The binder, a nanobody of 112 residues, covered a largely hydrophobic patch of β-strands on the protein GrpE from Eubacteriales, with a helix and several polar side chains along one edge. The direction of every binding change below, like every structure, came from computation, and none was checked by experiment.

The target sequence was: MENEKKDIDNLQDDVAVSEEIDKNVNLEQESCSDKEVLESESDGICSNDDENSQNEESEPALRIGLLEKTIKDKEDAYLRLNAEYSNYRRRTSEEKLTIGLFANEKIMSELIPIIDNMERALSSFDEKESSMYQGVDLVYKQLIDVLAKQGLEEIYPKMGDDFDHNFHMAVLQEPSEEFEAGKVTMVLQRGYKLGKKVLRAAMVKVSS

The nanobody started as: EVQLVESGGGLVQAGGSLRLSCVASGITLDDGLNAWYRQPPGNERDWVATIEGDKPTYADSVKGRFTVSRDNAKNTLYLQMNSLEPEDTATYYCWDYQSSIWGQGTLVTVSS

Modelled complex:
């Protein structure tokens, strides 16, 4: 399948009929009975005993009936093919969106440690007004902004927020006079999420 | 490069003891904040113990049974686990705050 992206195959799924799809369609079986639905030629063919007097006069009518059945069978096949093609297109579109999300997820996850290192480098400067600090800080902020435009959000709870197992990971638990049990007392490491998926939980201290 | 490598895991009977080691290379653990976590099979990673400077702190489930320590000369973090219970079965990971890295984990299985 994948190897055939460029030639789509022979259709696999498809279309198939090229020919092949034709087989299962059994259109002929069904069409035999629509004579009464379509109508009008209910005449001698269904008469009796198998040989009705229509042989000589009804040969054009028999040929028209066969052609009408063939048209019906091809229309049914065409409708089925259209439905299959529509489903294939919808499915393929959904798959392409999913692949895009997964691709961004991987690269963003690998960028998170680099973001941490930039934060650590910035925190090691003594002079936050030096041109070197300001240059690195600008690059850091631009990186964060670019990633945010692609859906990356930080997880950075405030002191006093409830500890949330879905977004936070405890590094230690200590009693606190300011906060009751189960509250975030300090954030040691930022977390990050992409859409609904948590790429890394925030590492926090929790009151006990 | 910067690396944490855990070792010392294995199979032990309930009531037994194990000592885990986490050797750091590329970074120095001196006076840092280091922690042990564990991930039981099929569950999330849980905090076990932390040492910050000389001060150890423990999860309630392991207090009195586990001891975290650090040997600066060997650049190694330790977890002494005593009175092991089947519920202690997990993959144990070490973590270093300064570098923000994890070790690869070492499996501890406690049989009844």
């Amino acid at each position: 399948m994948e190897n055939e992206k460029k030639d789509i195959d022979n259709l696999q799924d498809d279309v198939a009929v090229s020919e092949e799809i034709d087989k299962n369609v059994n259109l002929e079986q069904e069409s035999c009975s629509d004579k009464e639905v379509l109508e009008s030629e209910s005449d001698g063919i269904c008469s009796n005993d198998d040989e009705n007097s229509q042989n000589e006069e009804s040969e054009p009518a028999l040929r028209i009936g066969l052609l009408e059945k063939t048209i019906k069978d091809k229309e049914d096949a065409y409708l089925r093919l259209n439905a299959e093609y529509s489903n294939y297109r919808r499915r393929t579109s959904e798959e392409k969106l999913t692949i895009g999300l997964f691709a961004n997820e991987k690269i963003m996850s690998e960028l998170i440690p680099i973001i941490d290192n930039m934060e650590r480098a910035l925190s090691s400067f003594d002079e936050k007004e030096s041109s070197m600090y300001q240059g690195v800080d600008l690059v850091y902020k631009q990186l964060i902004d670019v990633l945010a435009k692609q859906g990356l959000e930080e997880i950075y709870p405030k002191m006093g927020d409830d500890f949330d197992h879905n977004f936070h990971m405890a590094v230690l638990q200590e009693p606190s006079e300011e906060f009751e049990a189960g509250k975030v007392t300090m954030v040691l490491q930022r977390g990050y999420k992409l859409g609904k998926k948590v790429l890394r939980a925030a590492m926090v201290k929790v009151s006990s | 490069e910067v690396q944490l490598v855990e070792s010392g895991g294995g199979l032990v009977q309930a009531g037994g003891s194990l000592r885990l080691s986490c050797v750091a290379s590329g970074i120095t653990l001196d006076d840092g904040l280091n922690a042990w976590y564990r991930q039981p099979p099929g569950n999330e990673r849980d905090w076990v113990a932390t040492i910050e400077g000389d001060k150890p702190t423990y999860a309630d489930s392991v207090k009195g049974r586990f001891t975290v320590s650090r040997d600066n000369a060997k650049n190694t973090l330790y977890l002494q686990m005593n009175s092991l219970e089947p519920e202690d079965t997990a993959t144990y990971y070490c973590w270093d705050y300064q570098s923000s890295i994890w070790g690869q984990g070492t499996l501890v299985t406690v049989s009844s």

Numbering runs sequentially along each chain and follows no antibody scheme. In the starting model, the binder's framework residues Y37 and W47, with T50 of CDR2, lay along the target's M169 to Q173 and hydrogen-bonded to the backbone of A170 and V171. The binder's L33 and W95 rested on V171, and its W95, W102 and Y37 on M203. CDR3 also reached the target's L188, Q189 and R120. Each variant was compared with the parent sequence, meaning the best design up to that point.

Next to the parent sequence, the E52R variant was predicted to bind the target far worse. The binder's E52, in CDR2, had only grazed the target's K205, and with arginine there the complex could not be modelled with confidence. Placing a positive charge beside a lysine probably turned a weak attraction into repulsion.

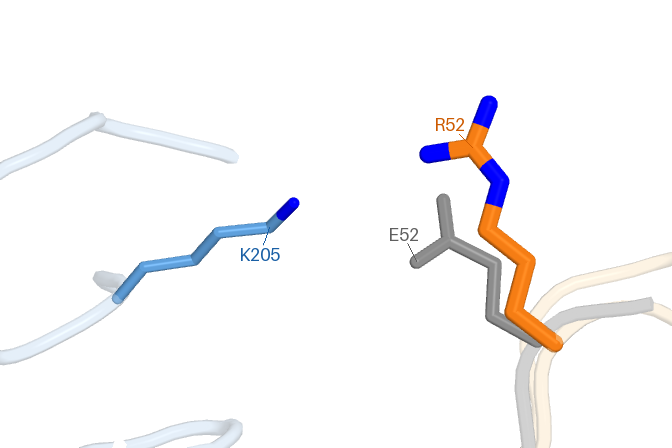
E52R overlaid on the parent's pose near K205, with the old side chain in gray, the new one in orange and target residues in blue. Throughout, dashed lines are the polar contacts of just the one model drawn; the text counts only contacts that most of the models share.

With T50W, predicted target binding was greatly diminished. The binder's T50 had hydrogen-bonded to the backbone of the target's V171 and rested against L172, whereas the variant found no reliable placement. Tryptophan lacks threonine's hydroxyl and was probably too large for a position so close to the target's main chain.

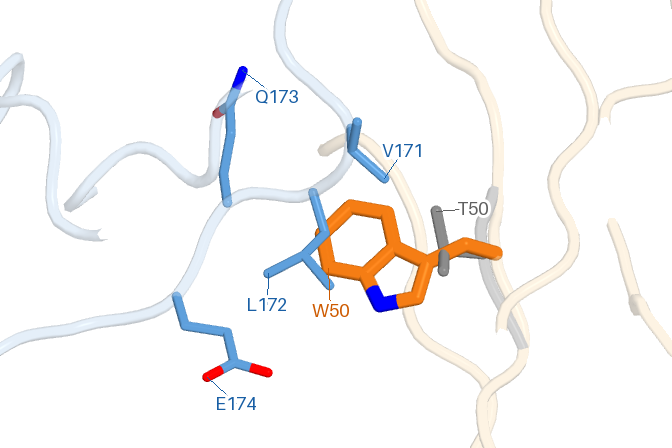
T50W overlaid on the parent's pose, beside target residues V171 to E174.

Swapping in Y97L was expected to make the nanobody a stronger binder. In CDR3, tyrosine had lain against the target's L188 and hydrogen-bonded to its backbone, and leucine kept only the nonpolar contact. A compact aliphatic side chain may have fitted L188 well enough to outweigh the lost bond. This variant became the parent sequence.

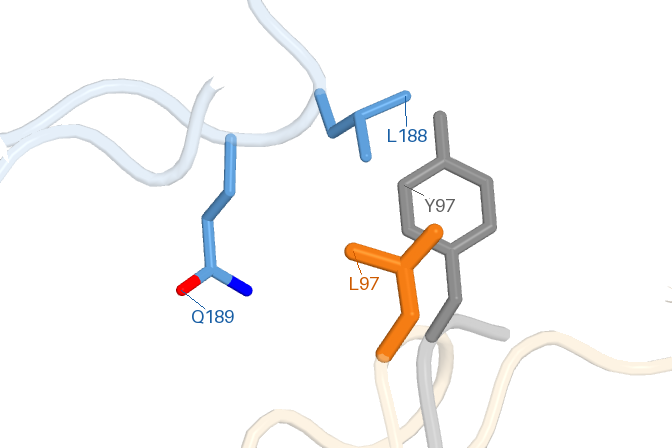
Y97L with the target's L188 and Q189.

W95V+L97T was a strongly affinity-reducing change in the prediction. The binder's W95 had spanned the target's V171 and M203 while L97 covered L188, and the variant had no dependable binding mode. Both substitutions removed hydrophobic surface from CDR3, a plausible cause, although their shares could not be separated.

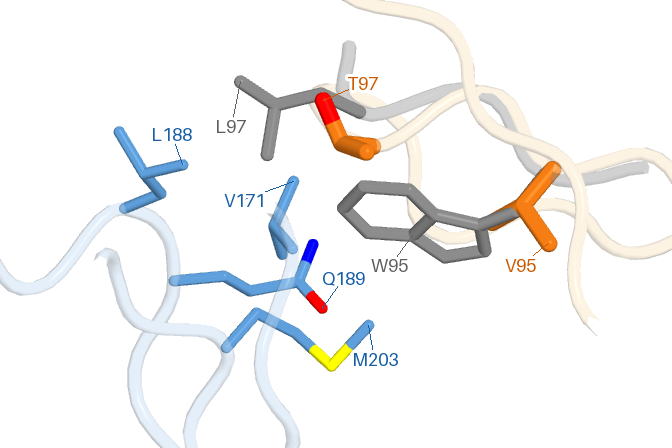
W95V+L97T overlaid on the parent's pose, with the target's V171, L188, Q189 and M203.

The L29K+L33I+G53D variant was computed to bind far worse than the parent sequence. Of these binder residues, only L33 in CDR1 had held a steady contact, with the target's V171. No credible complex emerged, and the contacts did not reveal which substitution was responsible.

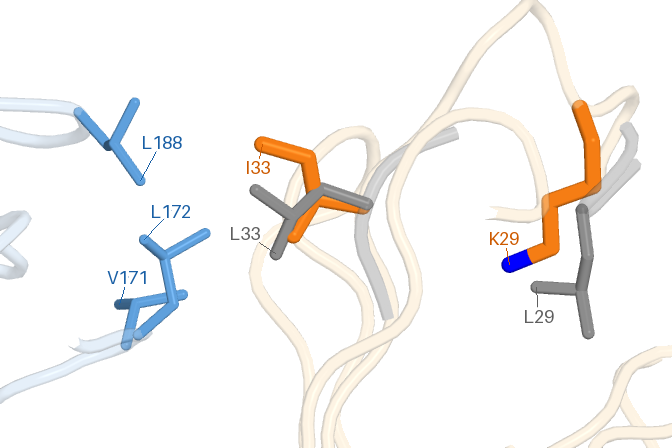
L29K and L33I overlaid on the parent's pose, with the target's V171, L172 and L188.

For L97P, modelled binding fell sharply. Leucine had leaned on the target's L188, but the proline variant could not be placed with any certainty. Proline has less reach, restricts the backbone and lacks an amide hydrogen, so it may have both uncovered L188 and distorted CDR3.

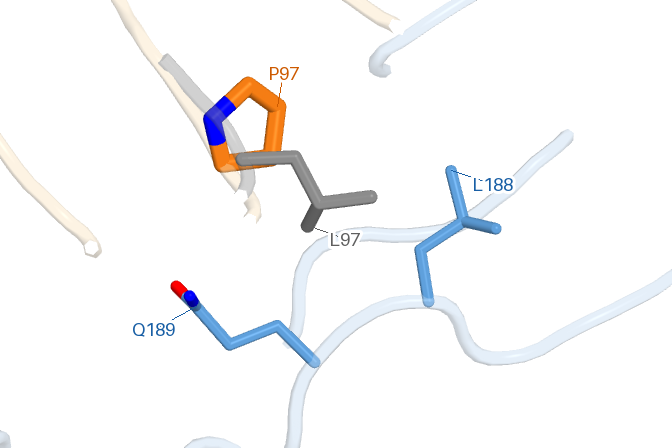
L97P overlaid on the parent's pose, near the target's L188 and Q189.

Introducing S100R left a much weaker predicted binder. In this parent sequence, S100 of CDR3 hydrogen-bonded to the target's D116 and Q189, and with arginine the model lost a trustworthy pose. Although D116 offered an opposite charge, the long side chain may have been crowded, or repelled by the target's nearby R120 and R200.

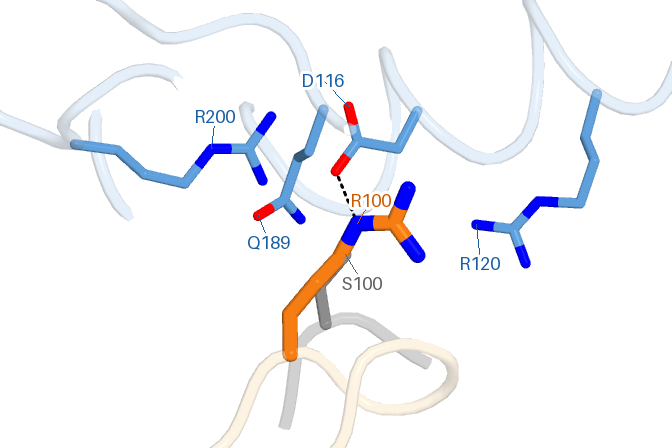
S100R among the target's D116, R120, Q189 and R200.

D54E was predicted to be affinity-neutral. Neither acid at this CDR2 position held a steady contact with the target, which was consistent with a conservative change outside the interface. The binder's L97 gained a backbone hydrogen bond to the target's Q189, without evident benefit, and D54 was kept.

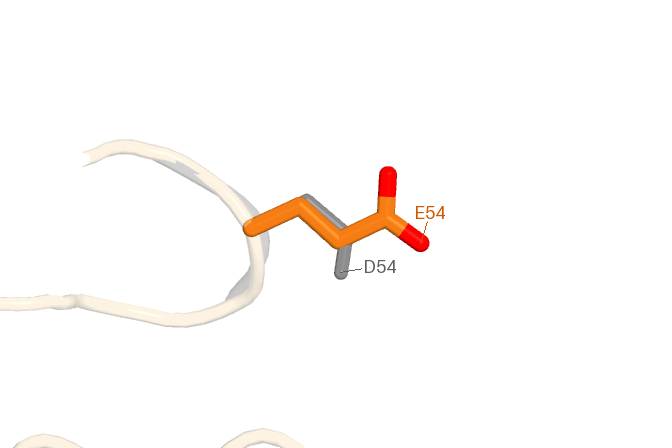
D54E, with no target residue close enough to be drawn.

Against the parent sequence, the S100Y variant was expected to bind worse. Tyrosine lay against the target's D116 and Q189 but lacked serine's hydrogen bonds to them, and a contact gained between the binder's Y37 and the target's M203 did not compensate. Taken with S100R, this suggested that the polar edge preferred a small hydrogen-bonding residue to a large one.

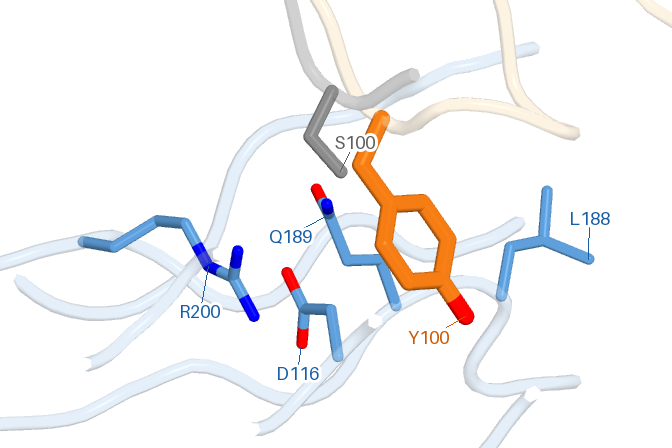
S100Y with the target's D116, L188, Q189 and R200.

With E52K+S100R, computed binding was greatly reduced. The binder's E52 had brushed the target's L172 and K205, its S100 had bonded to D116 and Q189, and the variant settled into no convincing complex. S100R had been very damaging alone, so the result said little about E52K, though another positive charge near K205 was unlikely to help.

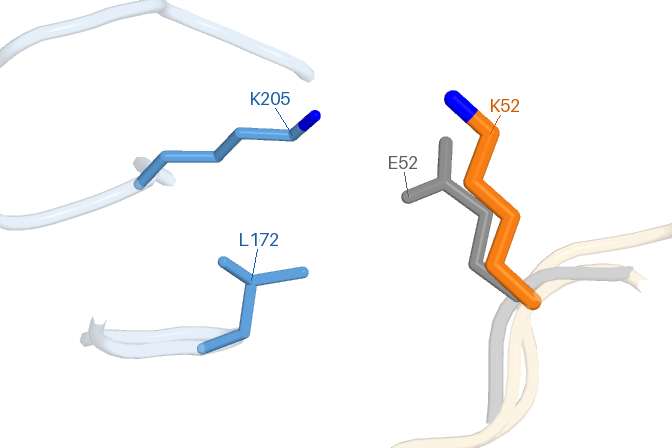
E52K overlaid on the parent's pose, near the target's L172 and K205.

Substituting T50Y was predicted to yield a far weaker binder. No reliable pose replaced the one in which threonine bonded to the target's V171 backbone and touched L172. Tyrosine has a hydroxyl too, but carries it at the far end of a ring, so both aromatic substitutions pointed to a shortage of room at position 50.

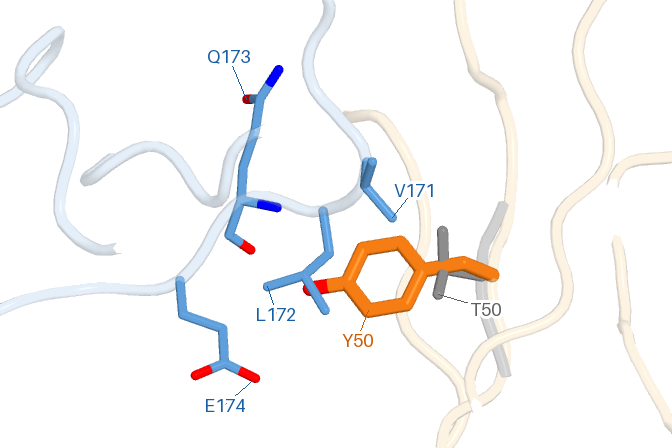
T50Y overlaid on the parent's pose, beside target residues V171 to E174.

In the modelled complex, Q98D left affinity about unchanged. This CDR3 residue hydrogen-bonded to the target's R120 through its own backbone, and aspartate did the same. A main-chain bond depends little on the side chain, which probably explained the tolerance, and the new negative charge formed no salt bridge. Q98 stayed.

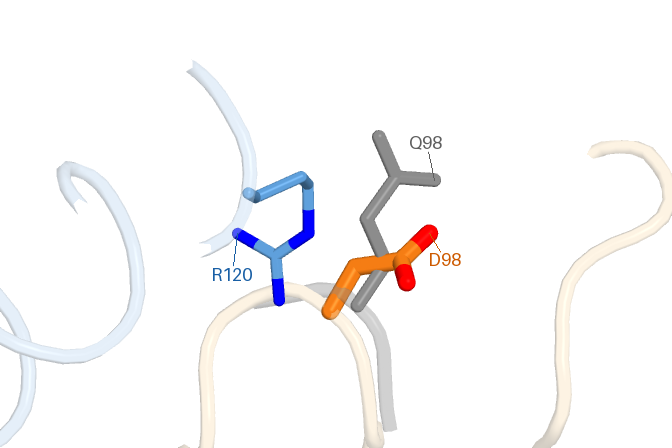
Q98D beside the target's R120.

The D30F+L33I+T57Y variant was predicted to bind better than the parent sequence. The binder's T57, in CDR2, had scarcely reached the target's L172 and Q173, whereas tyrosine lay against L172 and E174. In CDR1, isoleucine at 33 contacted the target's L188 in place of V171, and position 30 had no steady contact before or after. The added coverage from the ring was an appealing explanation, but no substitution was isolated. All three passed into the new parent sequence.

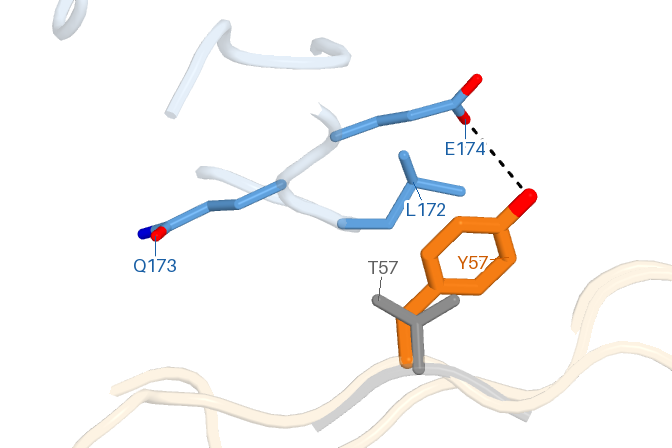
T57Y with the target's L172, Q173 and E174.

For E52W+W95V, expected binding dropped steeply. By now the binder's E52 rested on the target's L172 and formed a salt bridge with K205, while W95 still covered V171 and M203. The variant gave up both the charge and the large ring at 95, and could not be confidently positioned. Either loss might have sufficed.

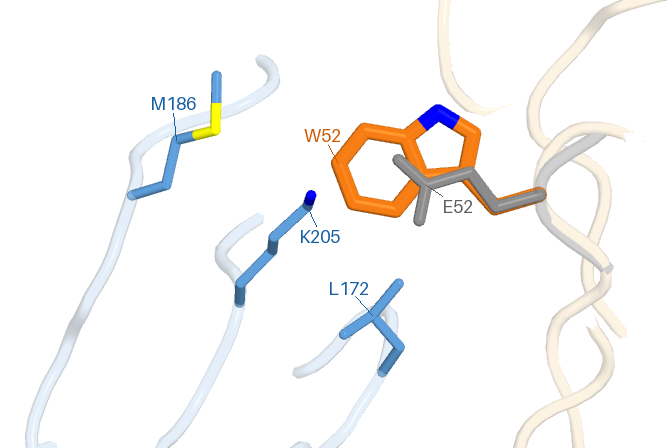
E52W overlaid on the parent's pose, with the target's L172, M186 and K205.

Putting in Y57D made the nanobody a much weaker binder in the prediction. Aspartate still touched the target's L172 and gained a hydrogen bond to the backbone of Q173, but it lost tyrosine's contact with E174. The new bond apparently could not make up for the missing ring, and a negative charge near E174 may have added to the cost.

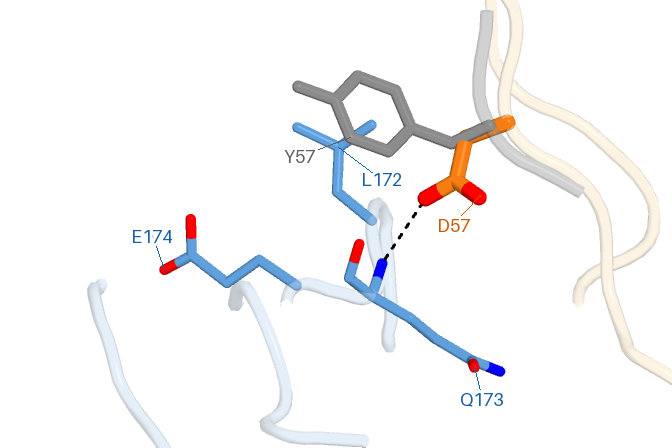
Y57D beside the target's L172, Q173 and E174.

Y57L was computed to be a strongly affinity-reducing change. Tyrosine had stretched across the target's L172 and E174, and with leucine the binding mode became uncertain. Since leucine is uncharged, repulsion could not explain both losses at this position. The length and flat face of tyrosine seemed to matter more than hydrophobicity alone.

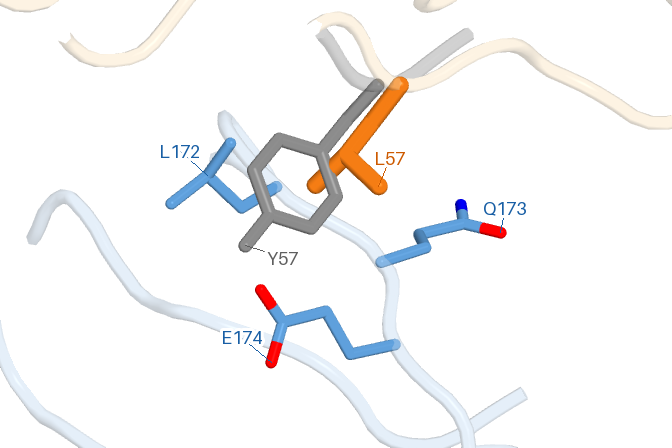
Y57L beside the target's L172, Q173 and E174.

Relative to the parent sequence, the I33Y+Y57R+W95L variant was predicted to bind far worse. The replaced binder residues had contacted the target at L188 (I33), L172 and E174 (Y57), and V171 and M203 (W95), and no dependable complex remained. Removing two aromatic contacts while enlarging position 33 offered several possible causes. Any attraction between arginine and E174 did not rescue the combination.

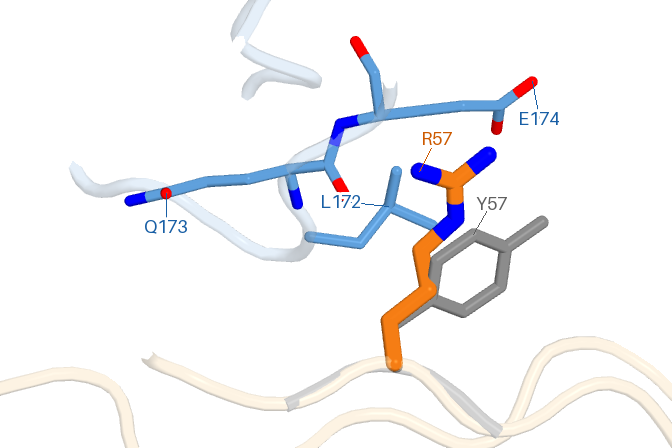
Y57R overlaid on the parent's pose, with the target's L172, Q173 and E174.

With L29K+I33L, predicted target binding was enhanced. Restoring leucine moved the contact of the binder's position 33 from the target's L188 back to V171, while position 29 had no steady contact as either residue. Leucine may have suited V171 better, or lysine may have helped indirectly, and the contacts could not decide between them. This variant became the parent sequence. L29K and L33I had now each appeared in an improved design, which cast suspicion on G53D in the earlier triple substitution, though it was never tested alone.

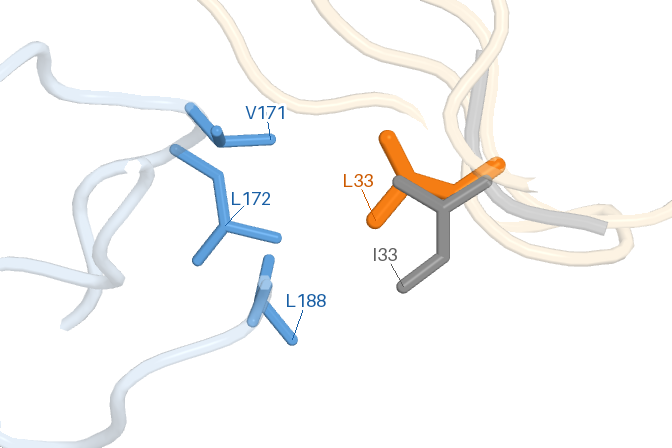
I33L with the target's V171, L172 and L188.

The best design overall carried L29K+D30F+T57Y+Y97L. It was predicted to bind far better than the starting nanobody, with moderate confidence in the modelled interface.

Its sequence was: EVQLVESGGGLVQAGGSLRLSCVASGITKFDGLNAWYRQPPGNERDWVATIEGDKPYYADSVKGRFTVSRDNAKNTLYLQMNSLEPEDTATYYCWDLQSSIWGQGTLVTVSS

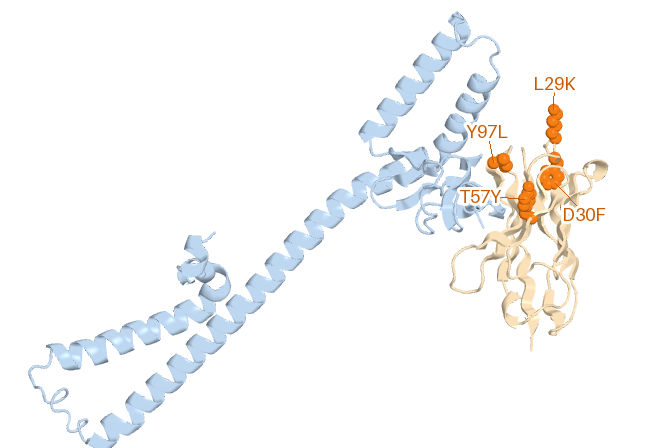
The final complex, with the target in pale blue, the binder in pale orange and the side chains that differ from the start as orange spheres.

For this target, the predictions favored hydrophobic cover of M169 to L172 and M203, secured by hydrogen bonds to the exposed backbone. On the binder, Y37, W47, L33, W95 and W102 supplied much of that cover, although the framework positions were never varied and W95 was replaced only in combinations, all strongly disfavored. The clearest preferences were a small threonine at 50 against the target's V171 backbone, tyrosine at 57 across L172 and E174, and leucine at 97 on L188. At the polar margins, the models favored glutamate at 52 facing K205 and serine at 100 bonding to Q189. Binder positions 54 and 98 each tolerated the one substitution tried, and the roles of K29 and F30 remained unresolved. The changes to avoid, on these predictions, were aromatic bulk at 50, a positive charge at 52, aspartate or leucine at 57, proline at 97 and large side chains at 100.